Student: The target is acylphosphatase from Clostridium perfringens.

Target sequence: MIRKEFLVSGRVQGVGFRFFCKYQASLLSLTGYAENLDDGQVLIEVQGDESSIRKFKTKILNGNGFSRVISIDEKDLTVDTREKRFSTY

Starting minibinder sequence: GEEEMERLAEKLMEDLLETFREEAKEQKKKSSGEEWIKFMKRRLGRYARKLKYEMQEEGFSPEKIKEAMKRLFREMQEIIEEVAAQ

Here is the predicted structure of the unmutated complex.
Amino acid sequence: MIRKEFLVSGRVQGVGFRFFCKYQASLLSLTGYAENLDDGQVLIEVQGDESSIRKFKTKILNGNGFSRVISIDEKDLTVDTREKRFSTY
Amino acid sequence: GEEEMERLAEKLMEDLLETFREEAKEQKKKSSGEEWIKFMKRRLGRYARKLKYEMQEEGFSPEKIKEAMKRLFREMQEIIEEVAAQ
Repeated sequence: MIRKEFLVSGRVQGVGFRFFCKYQASLLSLTGYAENLDDGQVLIEVQGDESSIRKFKTKILNGNGFSRVISIDEKDLTVDTREKRFSTY
Repeated sequence: GEEEMERLAEKLMEDLLETFREEAKEQKKKSSGEEWIKFMKRRLGRYARKLKYEMQEEGFSPEKIKEAMKRLFREMQEIIEEVAAQ
């Protein structure tokens, strides 16, 4: 189990992107959250199986047909074993 | 009722404090000094927003949320100082 921070830049607010992230996280049994930032980026913390997080990253890069991801900055975080769901903020 | 809501708020707080302490200790193995402090202060802000959002979702009043966030901030600062001294 690992935890990643993704800072997502592009056309990612107001296009259903956070809900898409929540949907993909649910399908992949990942926990965490996606939050709109004031500068137009979306901050994602996502946690679970490493292979599932790789699939999740690929899915959000490809997008939902309305989003356009330009870049993702990635950092390693410490796992939160008490987290039970993926939330949107 | 109100007593159940208070127990829920306490549980949310204690879970976040325990997780933050674990992260502080783990991250100290990877960095030190000012770098570690800057990282943990940034993390503190993320935990505070998480508490706020979770309490809003559970239907807590703005006054209760503000009180809880003040306590969280104070206790996490104490954790930073405590772990830094180790």

Tutor: All structures and binding effects here are computational predictions, with no experimental measurements behind them.

Student: How does a binder mutant with E18Y, R42H and Y53T compare with its parent, the starting design?

Tutor: Predicted binding is reduced. In the parent, E18 on helix 1 forms a salt bridge with target R82. On helix 2, R42 lies near the target's similarly charged K75, while Y53 hydrogen-bonds to target E35 and rests against E35 and Y89. Threonine is probably too short to replace that ring, but the mutant has no reliable placement, so its contacts are unknown.

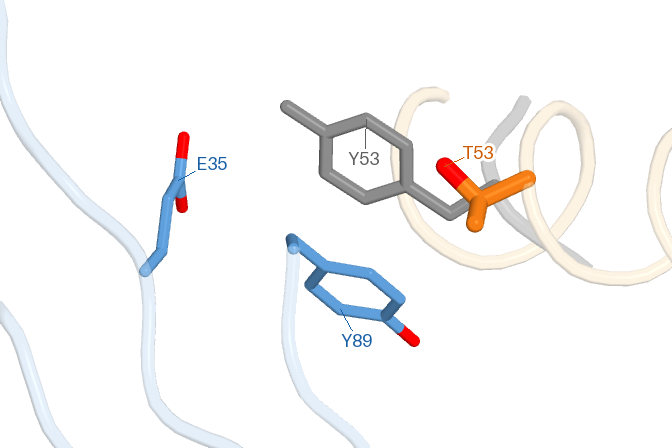
Y53T beside target E35 and Y89, with the old side chain gray, the new one orange and target residues blue. Throughout, dashed lines are the polar contacts of just the one model drawn; some don't hold up in repeat predictions, and the text doesn't count them.

Student: What about E22R with Y47K?

Tutor: The predicted effect is strongly negative. Binder E22 pairs with target R82, so arginine could turn attraction into repulsion. Binder Y47 has no stable contact to lose, although this pair cannot separate the two changes.

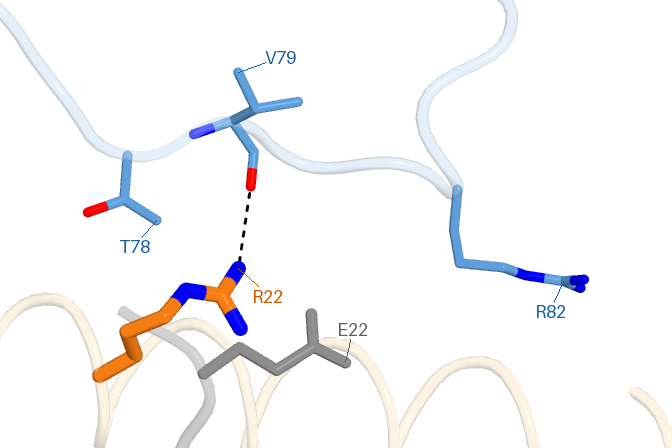
E22R with target T78, V79 and R82.

Student: And Q27I, R46N and R49D together?

Tutor: That mutant underperforms in silico. Isoleucine cannot make the side-chain hydrogen bond that Q27 offers target T78. Asparagine has less reach than R46, which lies against target L43, and R49D puts an acid where arginine pairs with target E35. Any of these could contribute.

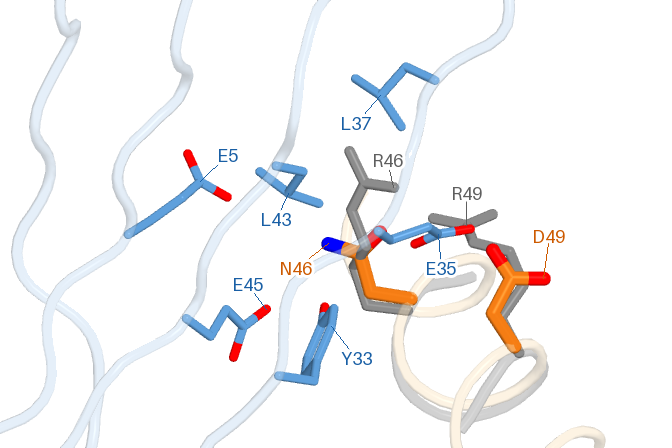
R46N and R49D overlaid on the parent's pose, near target E35, L37 and L43.

Student: What happens with the smaller side chains of E22A and E23G?

Tutor: Predicted binding is greatly reduced. These changes remove the acid that pairs with target R82 and the side chain that leans on target T78. Glycine may also loosen helix 1.

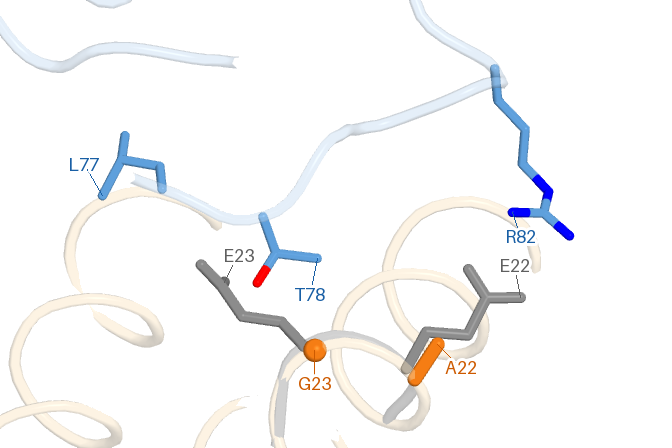
E22A and E23G on the parent's pose, with target L77, T78 and R82.

Student: How does E23Q fare alongside Y47K?

Tutor: It underperforms by a wide margin in silico. Glutamine is about the size of E23 and could plausibly still touch target T78, while binder Y47 has no persistent partner. The parent's contacts do not explain this loss.

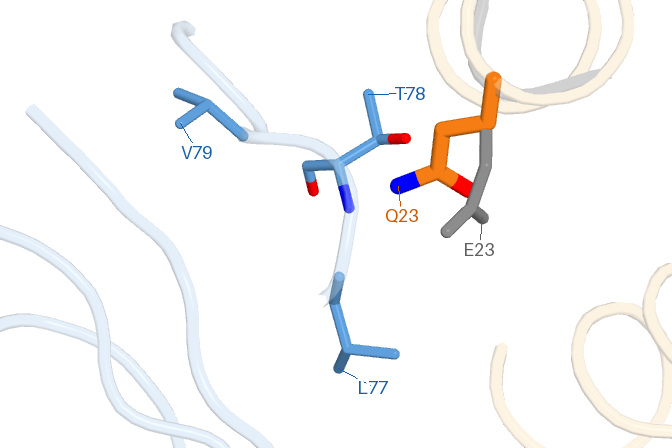
E23Q superimposed on the parent, beside target L77, T78 and V79.

Student: Suppose the changes are E22Y and R46I?

Tutor: The predicted effect is negative. Tyrosine gives up the salt bridge to target R82. Isoleucine seems a chemical match for target L43, but its short, branched side chain may not reach as arginine does.

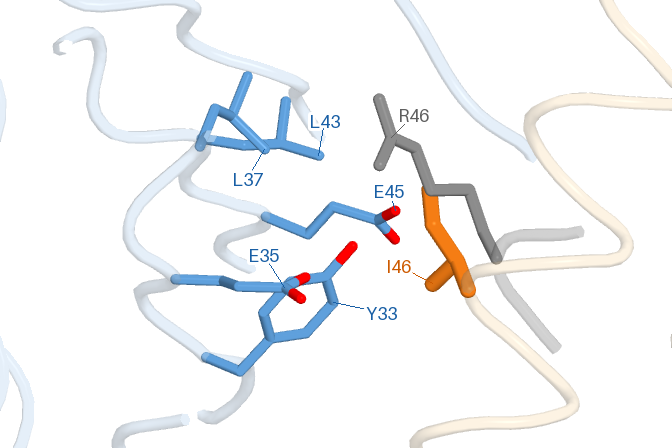
R46I among target Y33, E35, L37, L43 and E45.

Student: What do E23Q and Q27R do?

Tutor: They sharply reduce predicted binding. Both original residues meet target T78, E23 through packing and Q27 through a hydrogen bond. Removing an acid and adding a long, positive side chain may disturb that patch, though there is no dependable pose to show it.

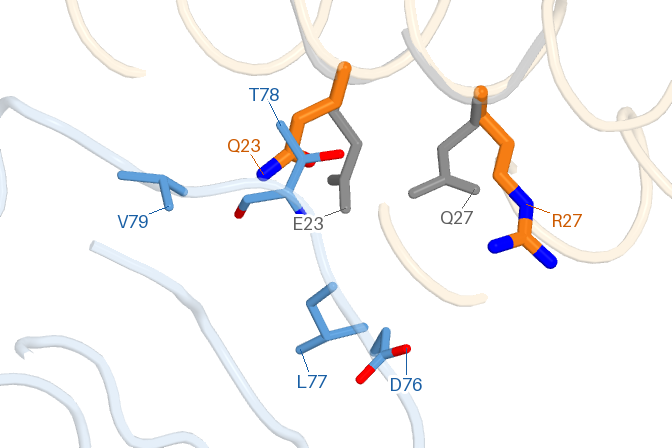
E23Q and Q27R on the parent's pose, alongside target D76 through V79.

Student: And two tryptophans, E22W and Y53W?

Tutor: Predicted binding is reduced. Binder position 22 again loses the charge that complements target R82. Position 53 stays aromatic, but a larger ring with a differently placed hydrogen-bond donor may fit less well against target E35 and Y89.

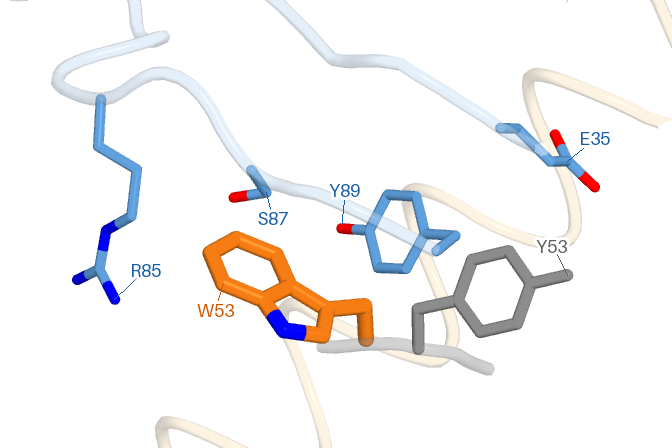
Y53W with target E35, R85, S87 and Y89.

Student: How about E23D, R43K and Y53E?

Tutor: This mutant falls far below the parent in silico. Binder R43 forms a salt bridge with target E45 and lies against L77; lysine keeps its charge but lacks its broad, flat tip. E23D shortens the reach toward target T78, and Y53E puts an acid beside target E35, where repulsion is plausible.

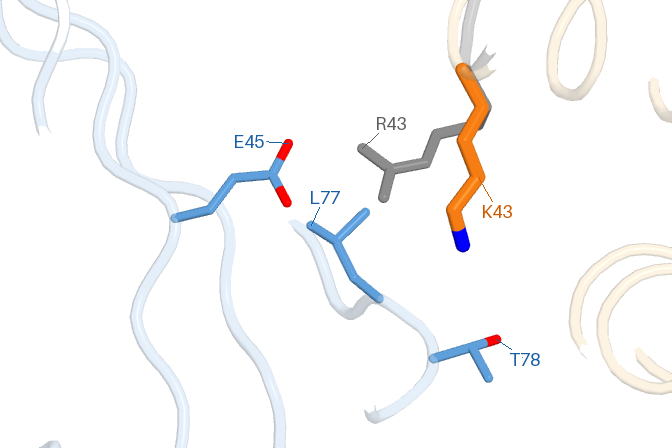
R43K overlaid on the parent, with target E45, L77 and T78.

Student: What if those positions become E23Q, R43Y and Y53H?

Tutor: The predicted effect is large and negative. Tyrosine at binder position 43 cannot keep the salt bridge to target E45, which is one possible cause. The other changes, facing target T78 and E35, cannot be judged separately here.

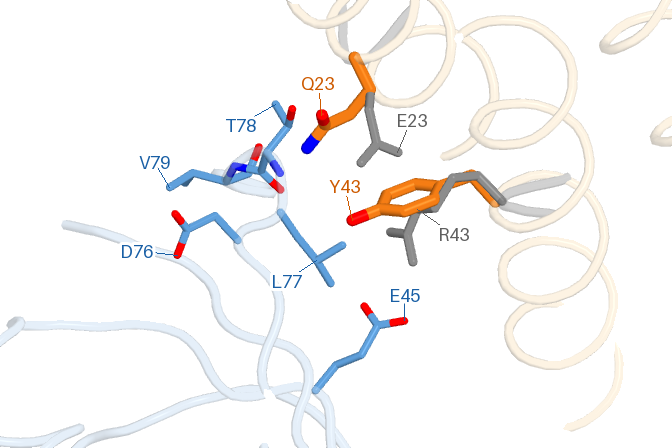
R43Y and E23Q on the parent's pose, near target E45, L77 and T78.

Student: What comes of D15N, E23F and Q27A?

Tutor: Predicted binding drops steeply. Binder D15 both packs against target R82 and pairs with its charge, an attraction that neutral asparagine should weaken. Around target T78, the mutant adds a bulky ring and removes a hydrogen-bonding group.

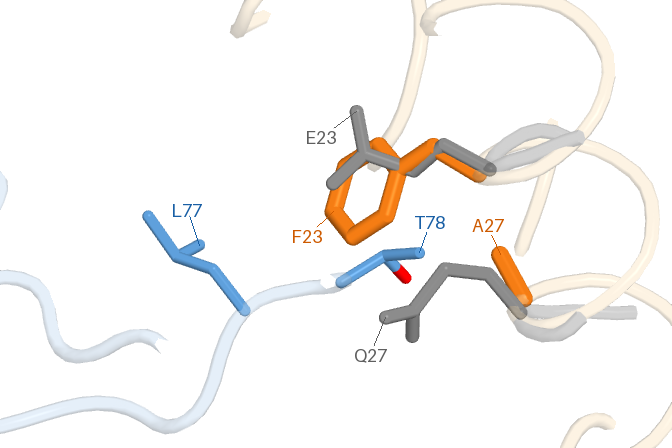
E23F and Q27A superimposed on the parent, beside target L77 and T78.

Student: And T19R, R46F and R49H?

Tutor: They underperform badly in silico. Binder T19 hydrogen-bonds to target D80 and R82, and arginine might attract the first while repelling the second. R46F sets a rigid ring by target L43, and the mostly neutral histidine probably loses the salt bridge to target E35.

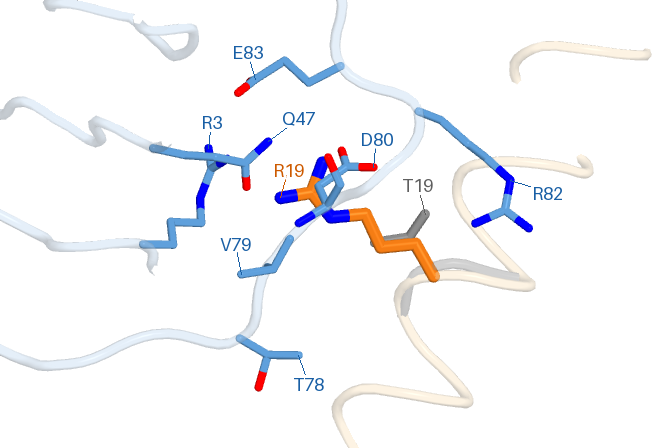
T19R on the parent's pose, with target residues including R3, D80 and R82.

Student: What is the result for T19E with R46Y?

Tutor: A large reduction in predicted binding. Glutamate would sit near the target's negative D80, and tyrosine removes a positive charge near target L43, which has acidic neighbors. Both may worsen the charge match.

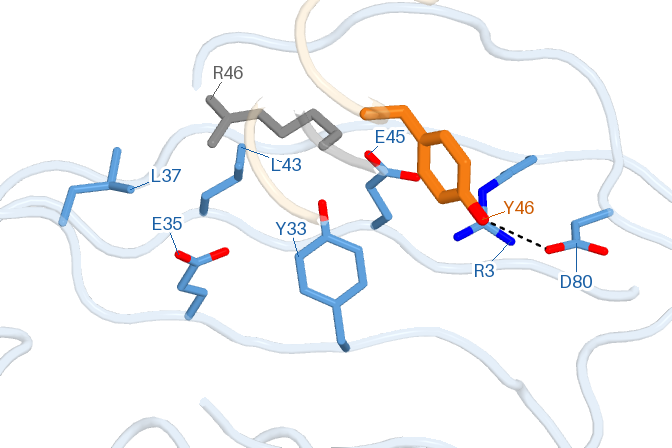
R46Y with target residues including E35, L43 and E45.

Student: How do K50T and E54K perform?

Tutor: The mutant underperforms in silico. Binder K50 forms salt bridges with target D80 and E83, although it also lies near the target's positive R3. Binder E54 only grazes target Y89. Losing the bridges may matter, but so may shortening the side chain or reversing the nearby charge.

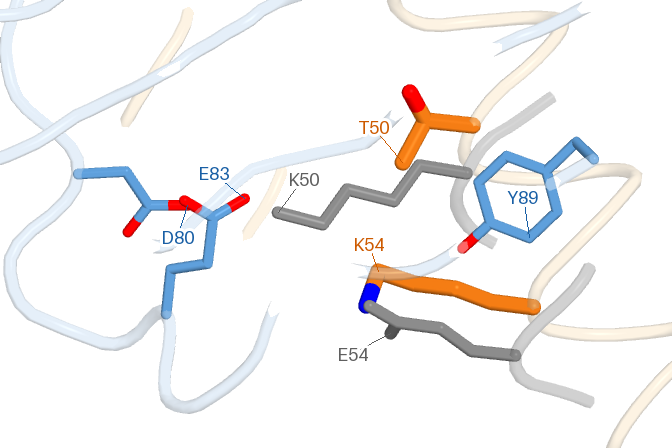
K50T and E54K with target D80, E83 and Y89.

Student: What about R43Q with Y53H?

Tutor: The predicted effect is strongly negative. Glutamine lacks the charge to pair with target E45, whereas histidine could still offer target E35 a ring and a hydrogen bond. Lysine, tyrosine and glutamine at binder position 43 all accompany large losses, suggesting that arginine matters, though none is tested alone.

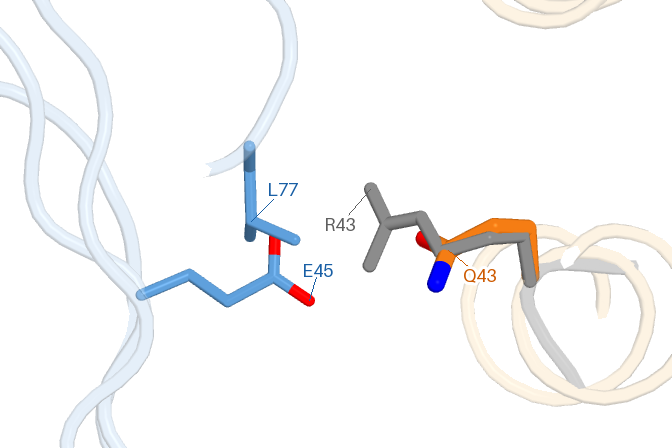
R43Q overlaid on the parent, beside target E45 and L77.

Student: And D15Q, E23L and F39Y?

Tutor: Predicted binding is much reduced, so the starting design remains the parent. D15Q removes a charged partner of target R82, and E23L puts a nonpolar side chain by target T78. F39Y adds a hydroxyl to a ring that just brushes target L77. Their individual shares are unclear.

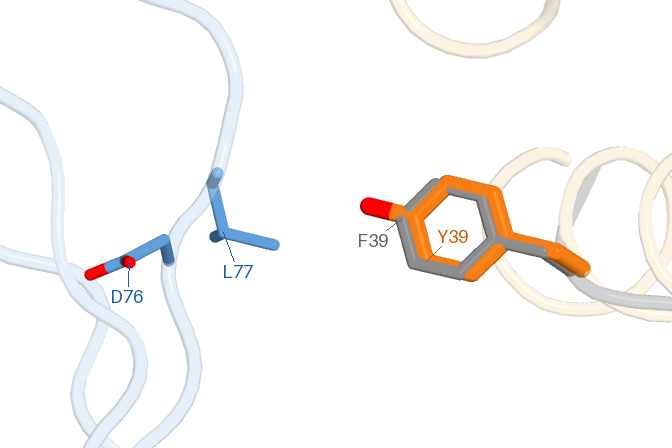
F39Y on the parent's pose, with target D76 and L77.

Student: What happens with T19Y, Y47K and Y53H?

Tutor: Predicted binding is greatly improved, and this mutant becomes the parent. Binder Y19 trades threonine's hydrogen bonds to target D80 and R82 for one to the backbone of target T78, and it lies against both T78 and D80. Binder K47 gains a salt bridge with target E45, despite the target's positive R3 nearby. Binder H53 keeps the hydrogen bond to target E35 and the packing against E35 and Y89.

Elsewhere, binder R42 now rests against target K75. Binder K50 settles against target Y33, leaving the like charge of R3 and losing its bridges to D80 and E83. Since Y47K and Y53H also occur in mutants that underperform, T19Y is a tempting explanation, but the gain may depend on the combination.

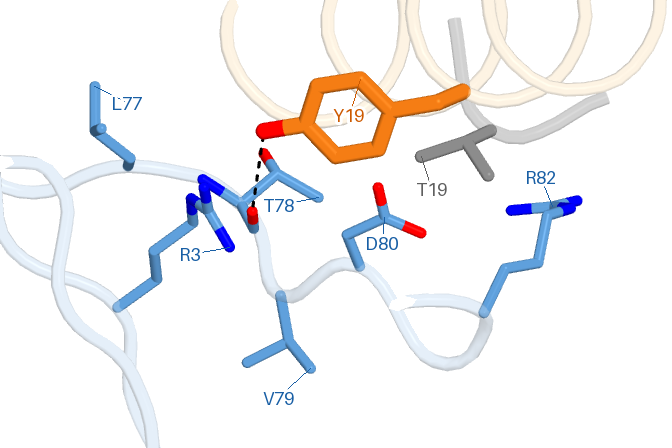
T19Y with target residues including T78, V79, D80 and R82.

Student: On that parent, what do L16T and L72A do?

Tutor: The mutant outperforms it in silico, and both changes carry forward. Neither binder position 16 on helix 1 nor 72 on helix 3 makes a lasting target contact, before or after. Smaller side chains might alter how the helices sit together, but the contacts do not explain the gain.

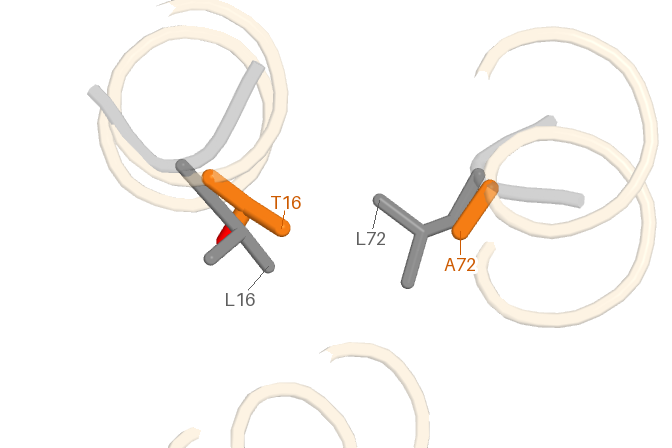
L16T and L72A, with no target residue close enough to draw.

Student: And E18Y, Y19D and R42T?

Tutor: The predicted effect is strongly negative, so the parent stays. E18Y removes a salt bridge to target R82, and R42T removes one to target E5 along with the long side chain against K75. Y19D replaces the ring lying over target T78 and D80 with a short acid that D80 may repel. The mutant cannot be placed reliably, and no single change can be blamed.

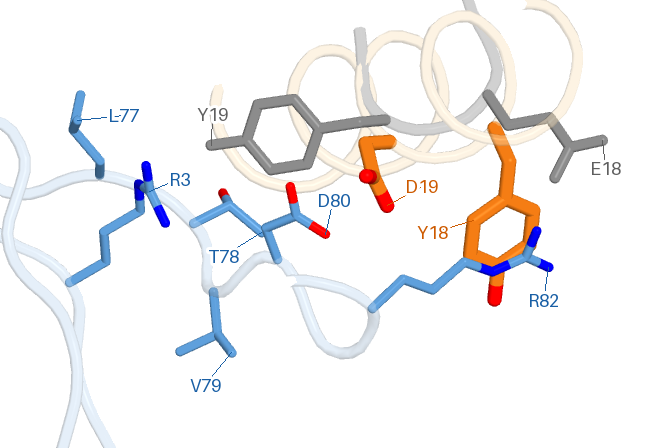
Y19D and E18Y near target T78, D80 and R82.

Student: Which design is best overall?

Tutor: The one carrying L16T, T19Y, Y47K, Y53H and L72A. It far outperforms the start in silico, and its interface is predicted with confidence.

Final sequence: GEEEMERLAEKLMEDTLEYFREEAKEQKKKSSGEEWIKFMKRRLGRKARKLKHEMQEEGFSPEKIKEAMKRAFREMQEIIEEVAAQ

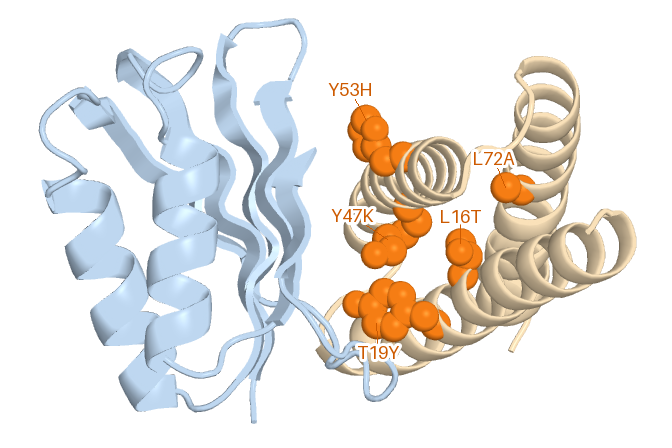
The final complex, with the target pale blue, the binder pale orange and side chains that differ from the start as orange spheres.

Student: So what does this target want from a binder?

Tutor: On helix 1, the predictions favor acids at 15 and 18 to pair with target R82, and tyrosine at 19 to cover target T78 and D80 and hydrogen-bond to the backbone. Binder E23 and E26 also lean on target T78.

On helix 2, they favor long, positive side chains facing the acids of the target's strands. Binder R42, R43 and R46 reach target E5, binder R43 and K47 pair with target E45, and binder R49 meets target E35. A hydrogen-bonding ring at 53, histidine or tyrosine, suits target E35 and Y89, while binder K50 and E57 add packing against target Y33 and Y89, respectively. Away from the interface, the smaller pair at 16 and 72 is favored.

The predictions argue against acids at binder positions 19, 49 and 53, and against replacing E22, E23, Q27, R43 or R46. Every mutant combines changes, so these preferences are inferences from groups of changes.